# A minibinder against 3-dehydroquinate dehydratase, mutation by mutation

We began with a 66-residue minibinder that laid two helices against 3-dehydroquinate dehydratase from a Marinimicrobia bacterium. Every structure and binding effect described here was computed, not measured.

The starting design: PSVRTRIQWAEARIERTQAKLAELRARAASDSVSGEEREQIRENIAYYESDLEQAERELAELLAQL

The target: MKILIIHGPNLNLFGLWSAKQNKKITINKINSSIRKHTNNKNLSIKIIQTHNETKIVSYIQNNRNKIDGIIITPGPWQYSGYILSELLDLVNIPFITITYKVREHIKLLNGFENLVDDDLIRAYKDAIDLMLKNINTNEAK

Co-folded model of the target and the binder:
Amino acid sequence: MKILIIHGPNLNLFGLWSAKQNKKITINKINSSIRKHTNNKNLSIKIIQTHNETKIVSYIQNNRNKIDGIIITPGPWQYSGYILSELLDLVNIPFITITYKVREHIKLLNGFENLVDDDLIRAYKDAIDLMLKNINTNEAK
Amino acid sequence: PSVRTRIQWAEARIERTQAKLAELRARAASDSVSGEEREQIRENIAYYESDLEQAERELAELLAQL
Repeated sequence: MKILIIHGPNLNLFGLWSAKQNKKITINKINSSIRKHTNNKNLSIKIIQTHNETKIVSYIQNNRNKIDGIIITPGPWQYSGYILSELLDLVNIPFITITYKVREHIKLLNGFENLVDDDLIRAYKDAIDLMLKNINTNEAK
Repeated sequence: PSVRTRIQWAEARIERTQAKLAELRARAASDSVSGEEREQIRENIAYYESDLEQAERELAELLAQL
């Protein structure tokens, strides 16, 4: 089972936003928490952070038969990611979105869950658990 | 996944979203949150209200396929 985790635009600088909230959460701490949470779950994780929508589009297209689920923190792609939105509708891979700060109510990327949580460590743990439950339910028929 | 499996997912999403809305509404009514915190909670409520409407439409579409 393989889950693709996508950190969208500016998430590599999440530590700057977190510091303004008197917290010490960085992308490295988020990624370490993801690996720790999945270490004993018989699960393959691929984590990509990028601001380049084309890179993600190409990766999903090339690997669509190898990915069982997607967890994405899209940031601005929720109101500008039309190419990625169309692709996700076509490839039929289940996905979850995470938003750490609601800015607009437009939601181009509509996953089977769309979480709002400013504690991204908690958000990714919850998203992984929901994804595993969703995939296992599908396999059980 | 089958239509019936997608229905189960949509029903679970609706249930979780309704529970989250109840939690957020209770927090927004609490005297223990600041005005800035309450404003952020109201934005999150609006997001989940929109998400709930979308999930309900998707469930209705899936049920029509049975």

On the binder's first helix, Thr5 and Trp9 rested against Asn138 and Asn134 of a target helix. Binder Arg13 hydrogen-bonded to the target loop at Asn110 and Gly111, and binder Arg16 formed a salt bridge with target Glu113.

On the second helix, Tyr47 lay against target Val102, Lys107, Asn114 and Val116, and its neighbours Asn44 and Tyr48 also met Val116. Further along, binder Asp51, Gln54 and Glu58 made polar contacts around target Lys107, Asn110 and Asn114.

Each step applied script-chosen mutations to the best design so far, which we will call the baseline.

## Step 1: Arg13 to Tyr, Arg16 to His, Asn44 to Glu

Our calculations indicated that these mutations strongly disfavored complex formation. Both arginines had touched target Glu113, and Asn44 had leaned on target Val116. Removing positive charge beside a glutamate may have been costly, but the variant could not be placed reliably, so its new contacts were unknown. We kept the starting design.

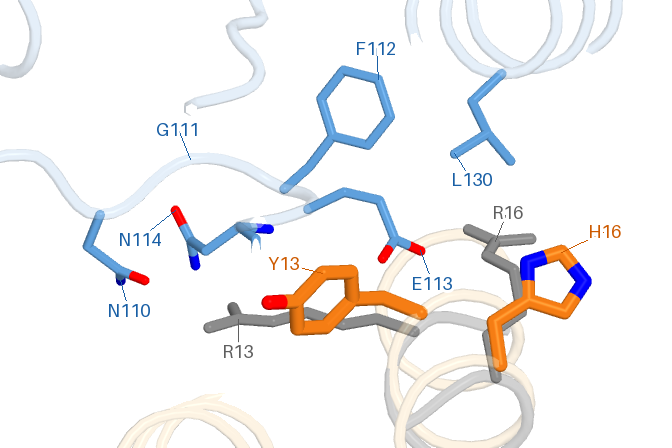
Arg13 to Tyr and Arg16 to His near target Asn110, Glu113 and Leu130, with old side chains gray, new ones orange and target residues blue. In every panel, a dashed line is a polar contact in that particular model; the text follows the consensus of the predictions, so the two can differ.

## Step 2: Trp9 to Gln, Gln54 to Ser

In this model, the pair appeared to leave the design worse at binding, and it was dropped. Gln9 traded tryptophan's packing on target Asn134 for a hydrogen bond to Asn138. The short Ser54 lost the hydrogen bond to target Lys107 and only grazed Asn110, which also lost its bond from binder Glu58. The new polar contact apparently did not repay those losses.

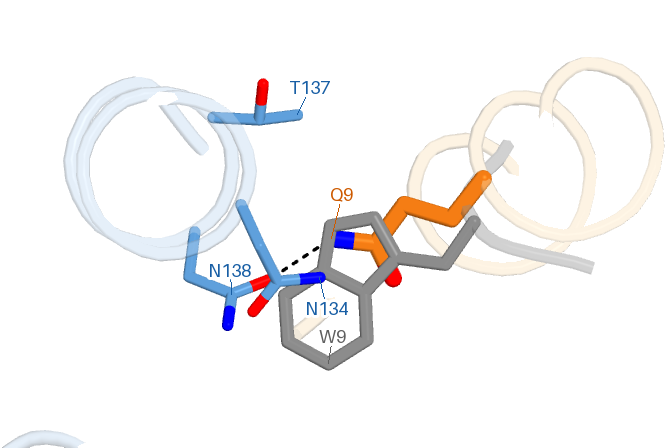
Trp9 to Gln beside target Asn134, Thr137 and Asn138.

## Step 3: Arg6 to Gly, Arg13 to Glu, Glu43 to Arg

With these mutations, predicted binding deteriorated sharply relative to the baseline, and no trustworthy pose emerged. Arg6 and Glu43 had only brushed the target, whereas Arg13 had bonded to its loop. A glutamate there might repel target Glu113, and glycine might loosen the first helix, but we could not separate the effects.

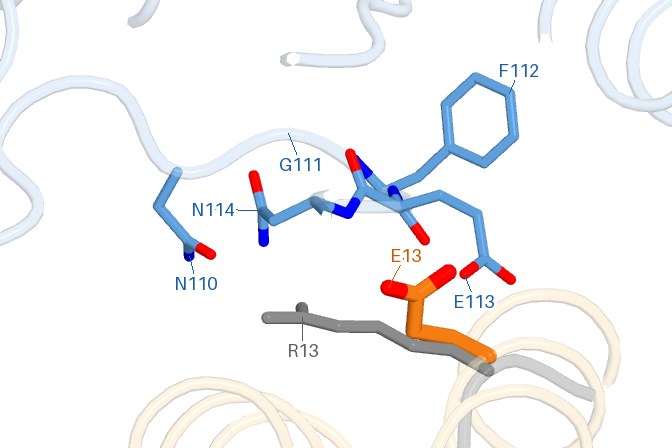
Arg13 to Glu beside target Asn110, Gly111 and Glu113.

## Step 4: Ala12 to His, Gln54 to Asn

Our calculations indicated that this pair was roughly neutral toward complex formation, so the baseline stood. His12, like alanine, hardly reached target Glu113, while the shorter Asn54 let go of target Lys107 and Asn110. Binder Asp51 lost its salt bridge, among other losses, but Gln40 picked up target Lys101 and Tyr47 gained target Thr99 and Ile106. Gains and losses may have cancelled.

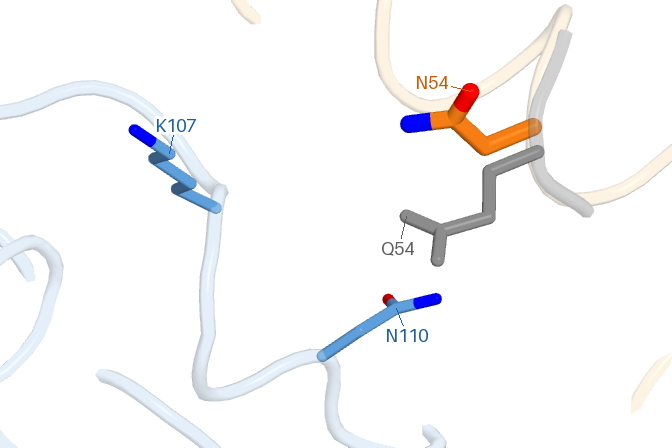
Gln54 to Asn beside target Lys107 and Asn110.

## Step 5: Pro1 to Trp, Tyr47 to Asn, Ser50 to Leu

In this model, these mutations left the design far worse at binding, with its placement uncertain. Pro1 and Ser50 had been peripheral, but Tyr47 had spread its ring between target Val102 and Val116. A small polar asparagine would cover those valines poorly, which made it a plausible culprit.

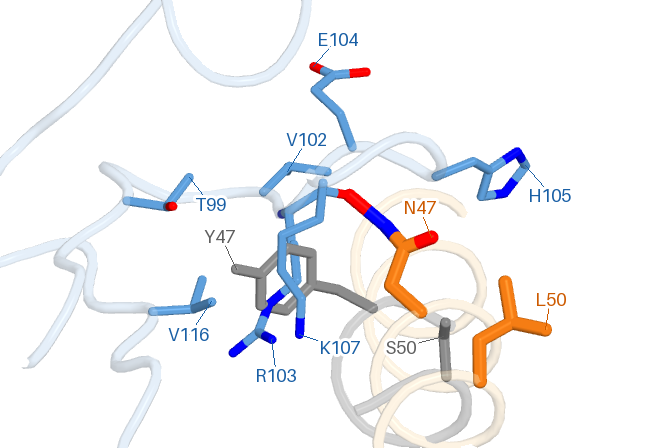
Tyr47 to Asn and Ser50 to Leu near target Val102, His105 and Val116.

## Step 6: Trp9 to Ala, Ala12 to Lys, Glu43 to Lys

Here predicted binding fell far below the baseline. Alanine removed the broad ring that had rested on target Asn134, and the lysines added positive charge near a site already carrying several lysines. Either could have hurt; without a dependable pose, we could not tell.

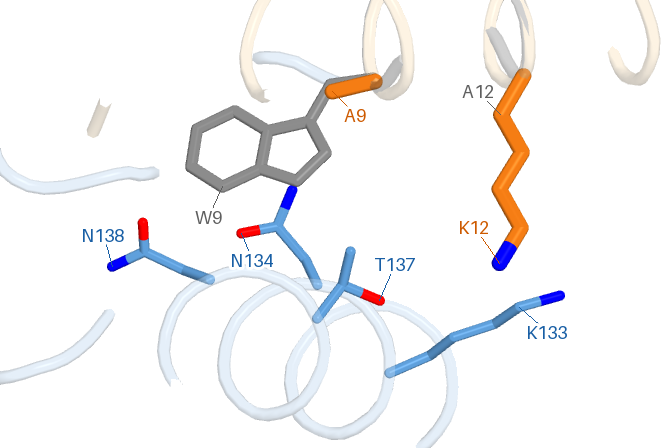
Trp9 to Ala and Ala12 to Lys near target Lys133, Asn134 and Thr137.

## Step 7: Arg13 to Ala, Glu43 to Ala, Tyr47 to Leu

Our calculations indicated that this combination strongly disfavored the complex and left its geometry unresolved. Alanine could not supply Arg13's hydrogen bonds to the target loop. Leucine kept position 47 hydrophobic but lacked tyrosine's flat face. Those seemed likelier causes than trimming Glu43, which had only skimmed target Val102 and His105.

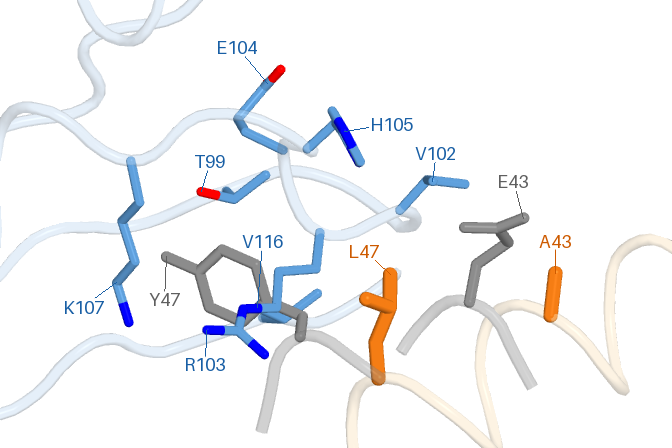
Tyr47 to Leu and Glu43 to Ala near target Val102, His105 and Val116.

## Step 8: Gln40 to Glu, Tyr47 to Ile, Tyr48 to Val

In this model, the variant appeared much worse at binding and found no clear placement. Gln40 had been marginal, but both tyrosines had covered target Val116, and Tyr48 had bonded to its backbone. Isoleucine and valine, smaller and branched near the main chain, may have weakened both the packing and the helix.

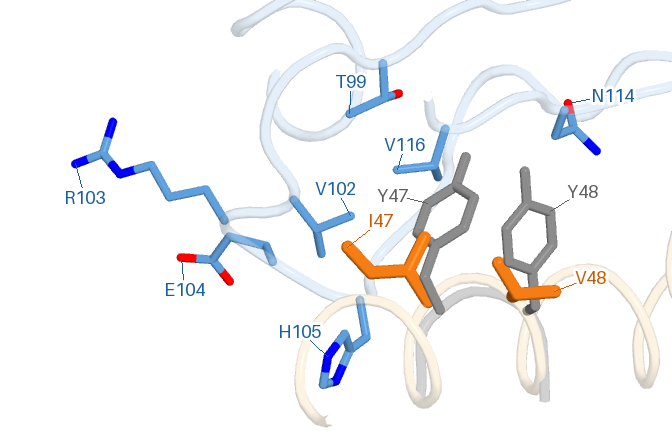
Tyr47 to Ile and Tyr48 to Val near target Val102, Asn114 and Val116.

## Step 9: Thr5 to Met, Trp9 to His, Tyr48 to Phe

Relative to the baseline, computed binding deteriorated greatly with this set. Thr5 and Trp9 had sat against the target helix, and histidine offered less surface than tryptophan. Phenylalanine lacked the hydroxyl that presumably tied Tyr48 to the backbone of target Val116. With no reliable structure, the blame could not be assigned.

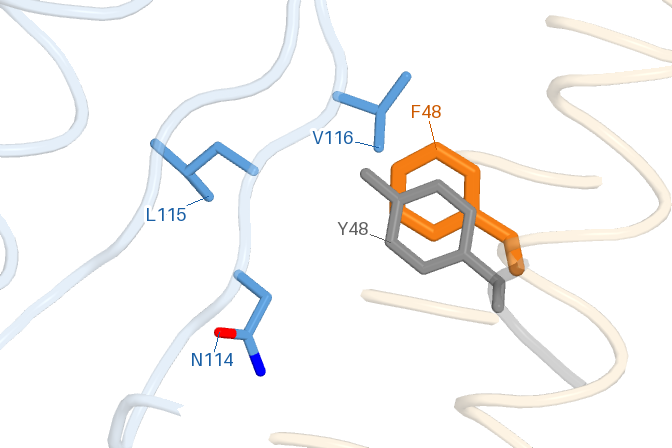
Tyr48 to Phe beside target Asn114, Leu115 and Val116.

## Step 10: Arg13 to Leu, Ser50 to Thr, Asp51 to Ser

Our calculations indicated that these mutations weighed heavily against complex formation. Asp51 had formed a salt bridge with target Lys107 and a hydrogen bond with Asn114. Serine could not replace that charge, nor leucine the hydrogen bonds of Arg13. Polar contacts on both helices probably suffered, though the pose was too uncertain to check.

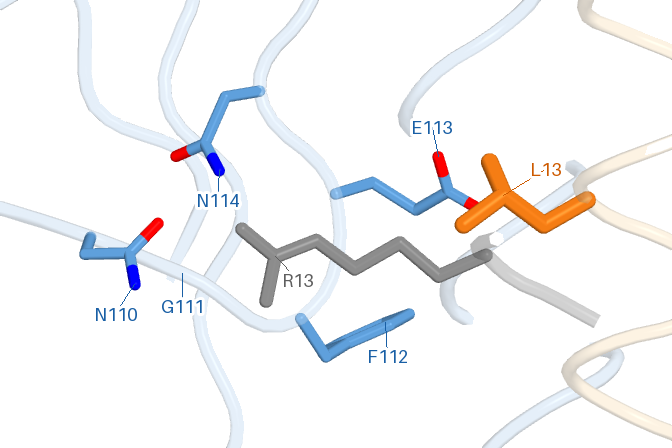
Arg13 to Leu beside target Asn110, Phe112 and Glu113.

## Step 11: Arg13 to Pro, Ala46 to Leu

In this model, the pair left the design far worse at binding, without a credible pose. Ala46 had scarcely touched target His105. Proline removed Arg13's reach into the target loop and, lacking a backbone amide hydrogen, may also have distorted the first helix.

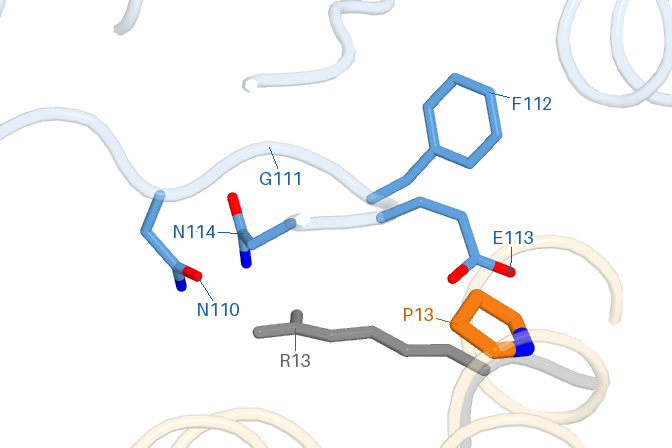
Arg13 to Pro beside target Asn110, Gly111 and Glu113.

## Step 12: Ala46 to Tyr, Gln54 to Gly

For this pair, predicted binding declined from the baseline, and the placement was doubtful. Glycine removed the side chain that had met target Lys107 and Asn110. Yet step 4 had lost those contacts at no clear net cost, so a more flexible helix, or tyrosine crowding target His105, may have contributed.

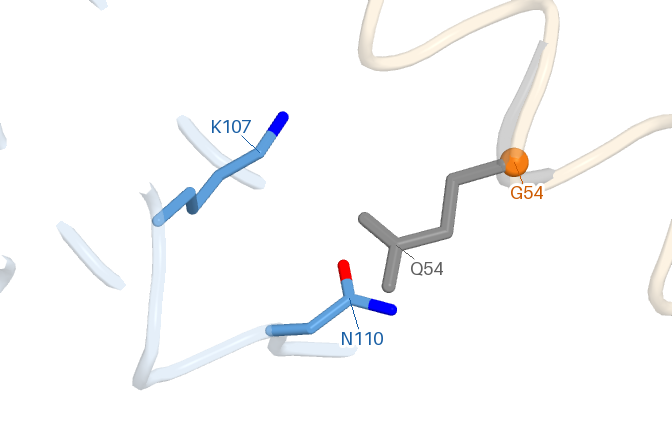
Gln54 to Gly beside target Lys107 and Asn110.

## Step 13: Gln40 to Arg, Tyr47 to Arg, Tyr48 to Leu

Our calculations indicated that this set disfavored complex formation. It took the aromatic rings off target Val116 and put arginines at positions that had faced target Lys101 and Lys107. Lost packing and charge repulsion were reasonable guesses, with no firm pose to test them.

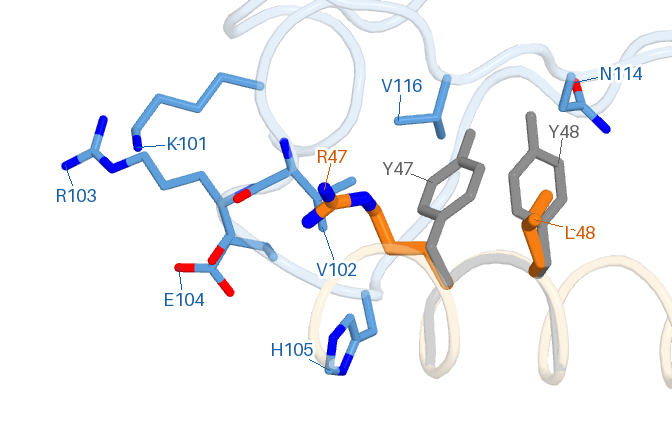
Tyr47 to Arg and Tyr48 to Leu near target Val102, Asn114 and Val116.

## Step 14: Gln40 to Lys, Tyr47 to Thr, Tyr48 to Trp

In this model, these mutations made binding much worse and gave no settled arrangement. Threonine was probably too small to span target Val102 and Val116, and tryptophan may not have reproduced Tyr48's bond to the target backbone. Our baseline was still the starting design.

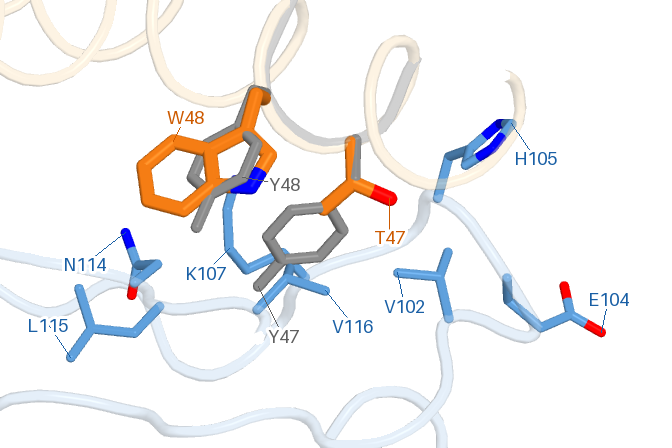
Tyr47 to Thr and Tyr48 to Trp near target Val102, Lys107 and Val116.

## Step 15: Gln8 to Met, Tyr47 to Phe, Ser50 to Leu

With these mutations, predicted binding improved, and the variant became the baseline. Phe47 kept tyrosine's packing on target Val102, Lys107, Asn114 and Val116, suggesting that the hydroxyl was dispensable. Where Ser50 had only brushed target His105, Leu50 settled against Ile106, a natural hydrophobic partner. Met8 packed against target Thr137, which glutamine had hardly reached.

Elsewhere, binder Gln40 gained a hydrogen bond to target Lys101 and Glu43 met target Val102, while Glu58 lost its bond to target Asn110. Added nonpolar contact plausibly helped, though no mutation was isolated. Remember that Leu50 had also appeared in step 5, where it did not make up for the accompanying mutations.

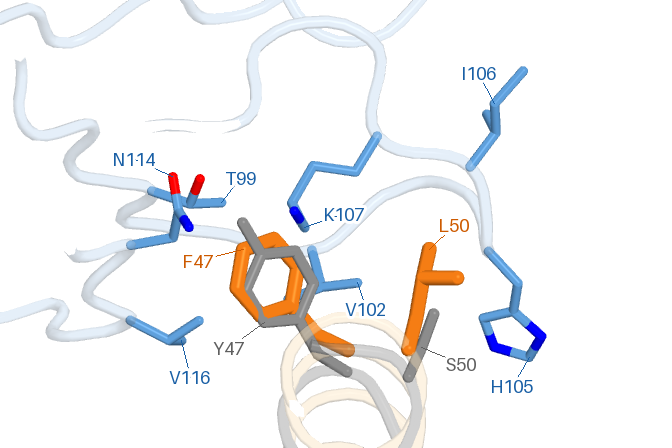
Tyr47 to Phe and Ser50 to Leu near target Val102, Ile106, Lys107 and Val116.

## Step 16: Ala12 to Gly, Glu43 to Ala, Glu58 to Leu

Our calculations indicated that these mutations favored complex formation, and all were carried forward. Ala43 stayed against target Val102 but gave up glutamate's hydrogen bond to His105. Positions 12 and 58 had no lasting target contact before or after, and binder Trp9 gained packing on target Pro94. The contacts did not clearly explain the gain.

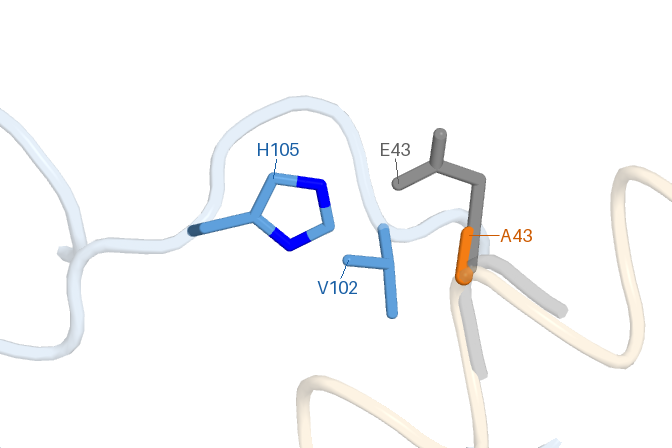
Glu43 to Ala beside target Val102 and His105.

## Step 17: Thr17 to Val, Glu53 to Arg

In this model, the pair appeared to leave the design better at binding, and it joined the baseline. Neither position, one on each helix, touched the target steadily in either form. Elsewhere, binder Pro1 met target Asn138, Trp9 exchanged target Pro94 for Lys133, and Gln40 bonded to the backbone of target Val102, while binder Arg13 and Arg16 lost some packing. The effect may have been indirect, but its cause remained unclear.

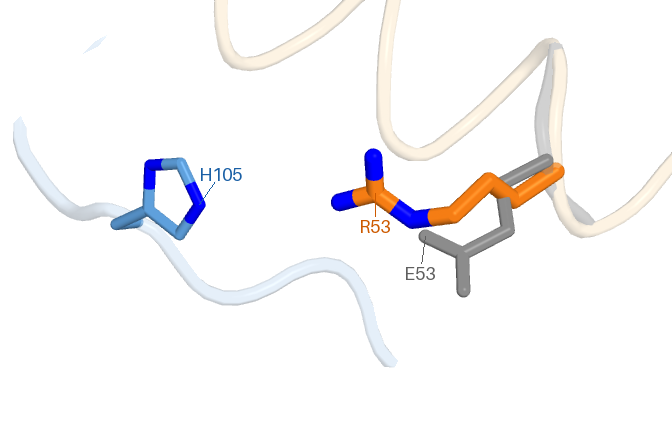
Glu53 to Arg with target His105.

## Step 18: Gln40 to Phe, Asn44 to Val, Phe47 to Thr

Against this new baseline, predicted binding deteriorated sharply, and the variant could not be positioned with confidence. Asn44 had by then been only lightly engaged. Phenylalanine could not make Gln40's hydrogen bond to target Val102, and threonine removed the ring at position 47, as in step 14. Both losses could have mattered.

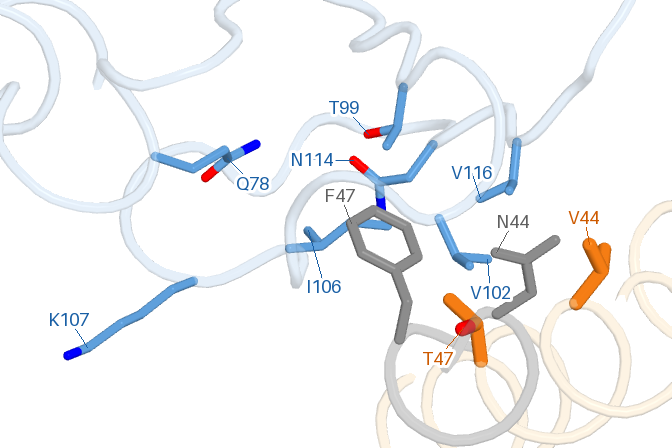
Phe47 to Thr and Asn44 to Val near target Val102, Asn114 and Val116.

## Step 19: Arg13 to Tyr, Leu50 to Lys

Our calculations indicated that this pair disfavored complex formation, so it was not kept. Tyr13 lay against target Glu113 and Asn114 and bonded to the latter's backbone, but gave up arginine's bonds to target Asn110 and Gly111. Lys50 lost leucine's packing on target Ile106 and Lys107 and merely grazed His105, while binder Asp51 also lost packing on Lys107. Removing Arg13's charge from beside target Lys107 apparently did not compensate, though either mutation could have driven the decline.

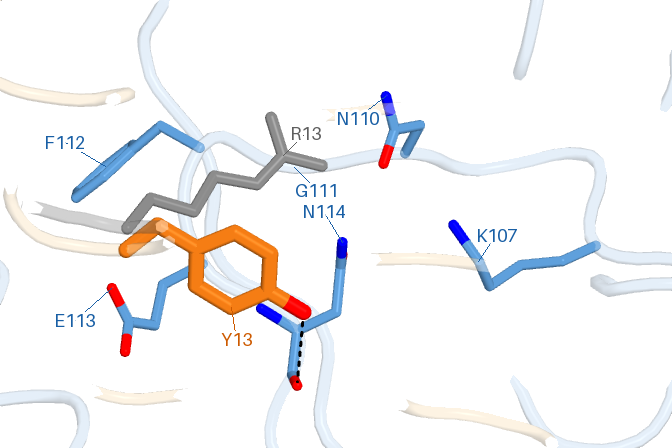
Arg13 to Tyr beside target Lys107, Asn110, Glu113 and Asn114.

## The final design and what this target wants

The best design was the baseline from step 17: PSVRTRIMWAEGRIERVQAKLAELRARAASDSVSGEEREQIRANIAFYELDLRQAERLLAELLAQL

It carried Gln8 to Met, Ala12 to Gly, Thr17 to Val, Glu43 to Ala, Tyr47 to Phe, Ser50 to Leu, Glu53 to Arg and Glu58 to Leu. Its predicted binding was far better than the starting design's, and its interface was modelled with confidence.

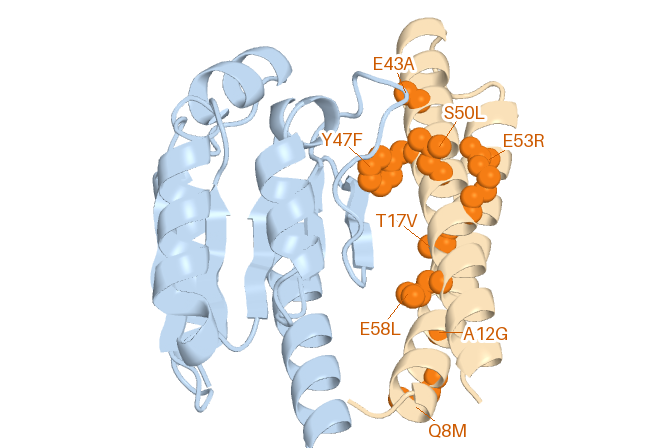
The final complex, with the target pale blue, the binder pale orange and side chains that differ from the start as orange spheres.

So what should we take away? On the binder's second helix, the predictions favored an aromatic ring at position 47, spanning target Val102 and Val116, beside a tyrosine at 48 that bonded to the Val116 backbone. They favored designs with a hydrophobic leucine at 50 against target Ile106, an aspartate at 51 paired with target Lys107, and glutamines at 40 and 54 reaching the target loop, although asparagine at 54 was tolerated in one combination. A small alanine sufficed at 43.

On the first helix, they favored a broad tryptophan at 9 against target Phe112, Lys133 and Asn134, an arginine at 13 bonding to target Asn110 and Gly111, and an arginine at 16 paired with target Glu113.

Because mutations always came in groups, each of these preferences was an inference. Still, every variant that replaced binder Trp9, Arg13 or Tyr48, or put a nonaromatic residue at 47, was predicted to bind worse. The predictions favored avoiding those changes, keeping the aromatic and polar anchors, and refining the positions around them.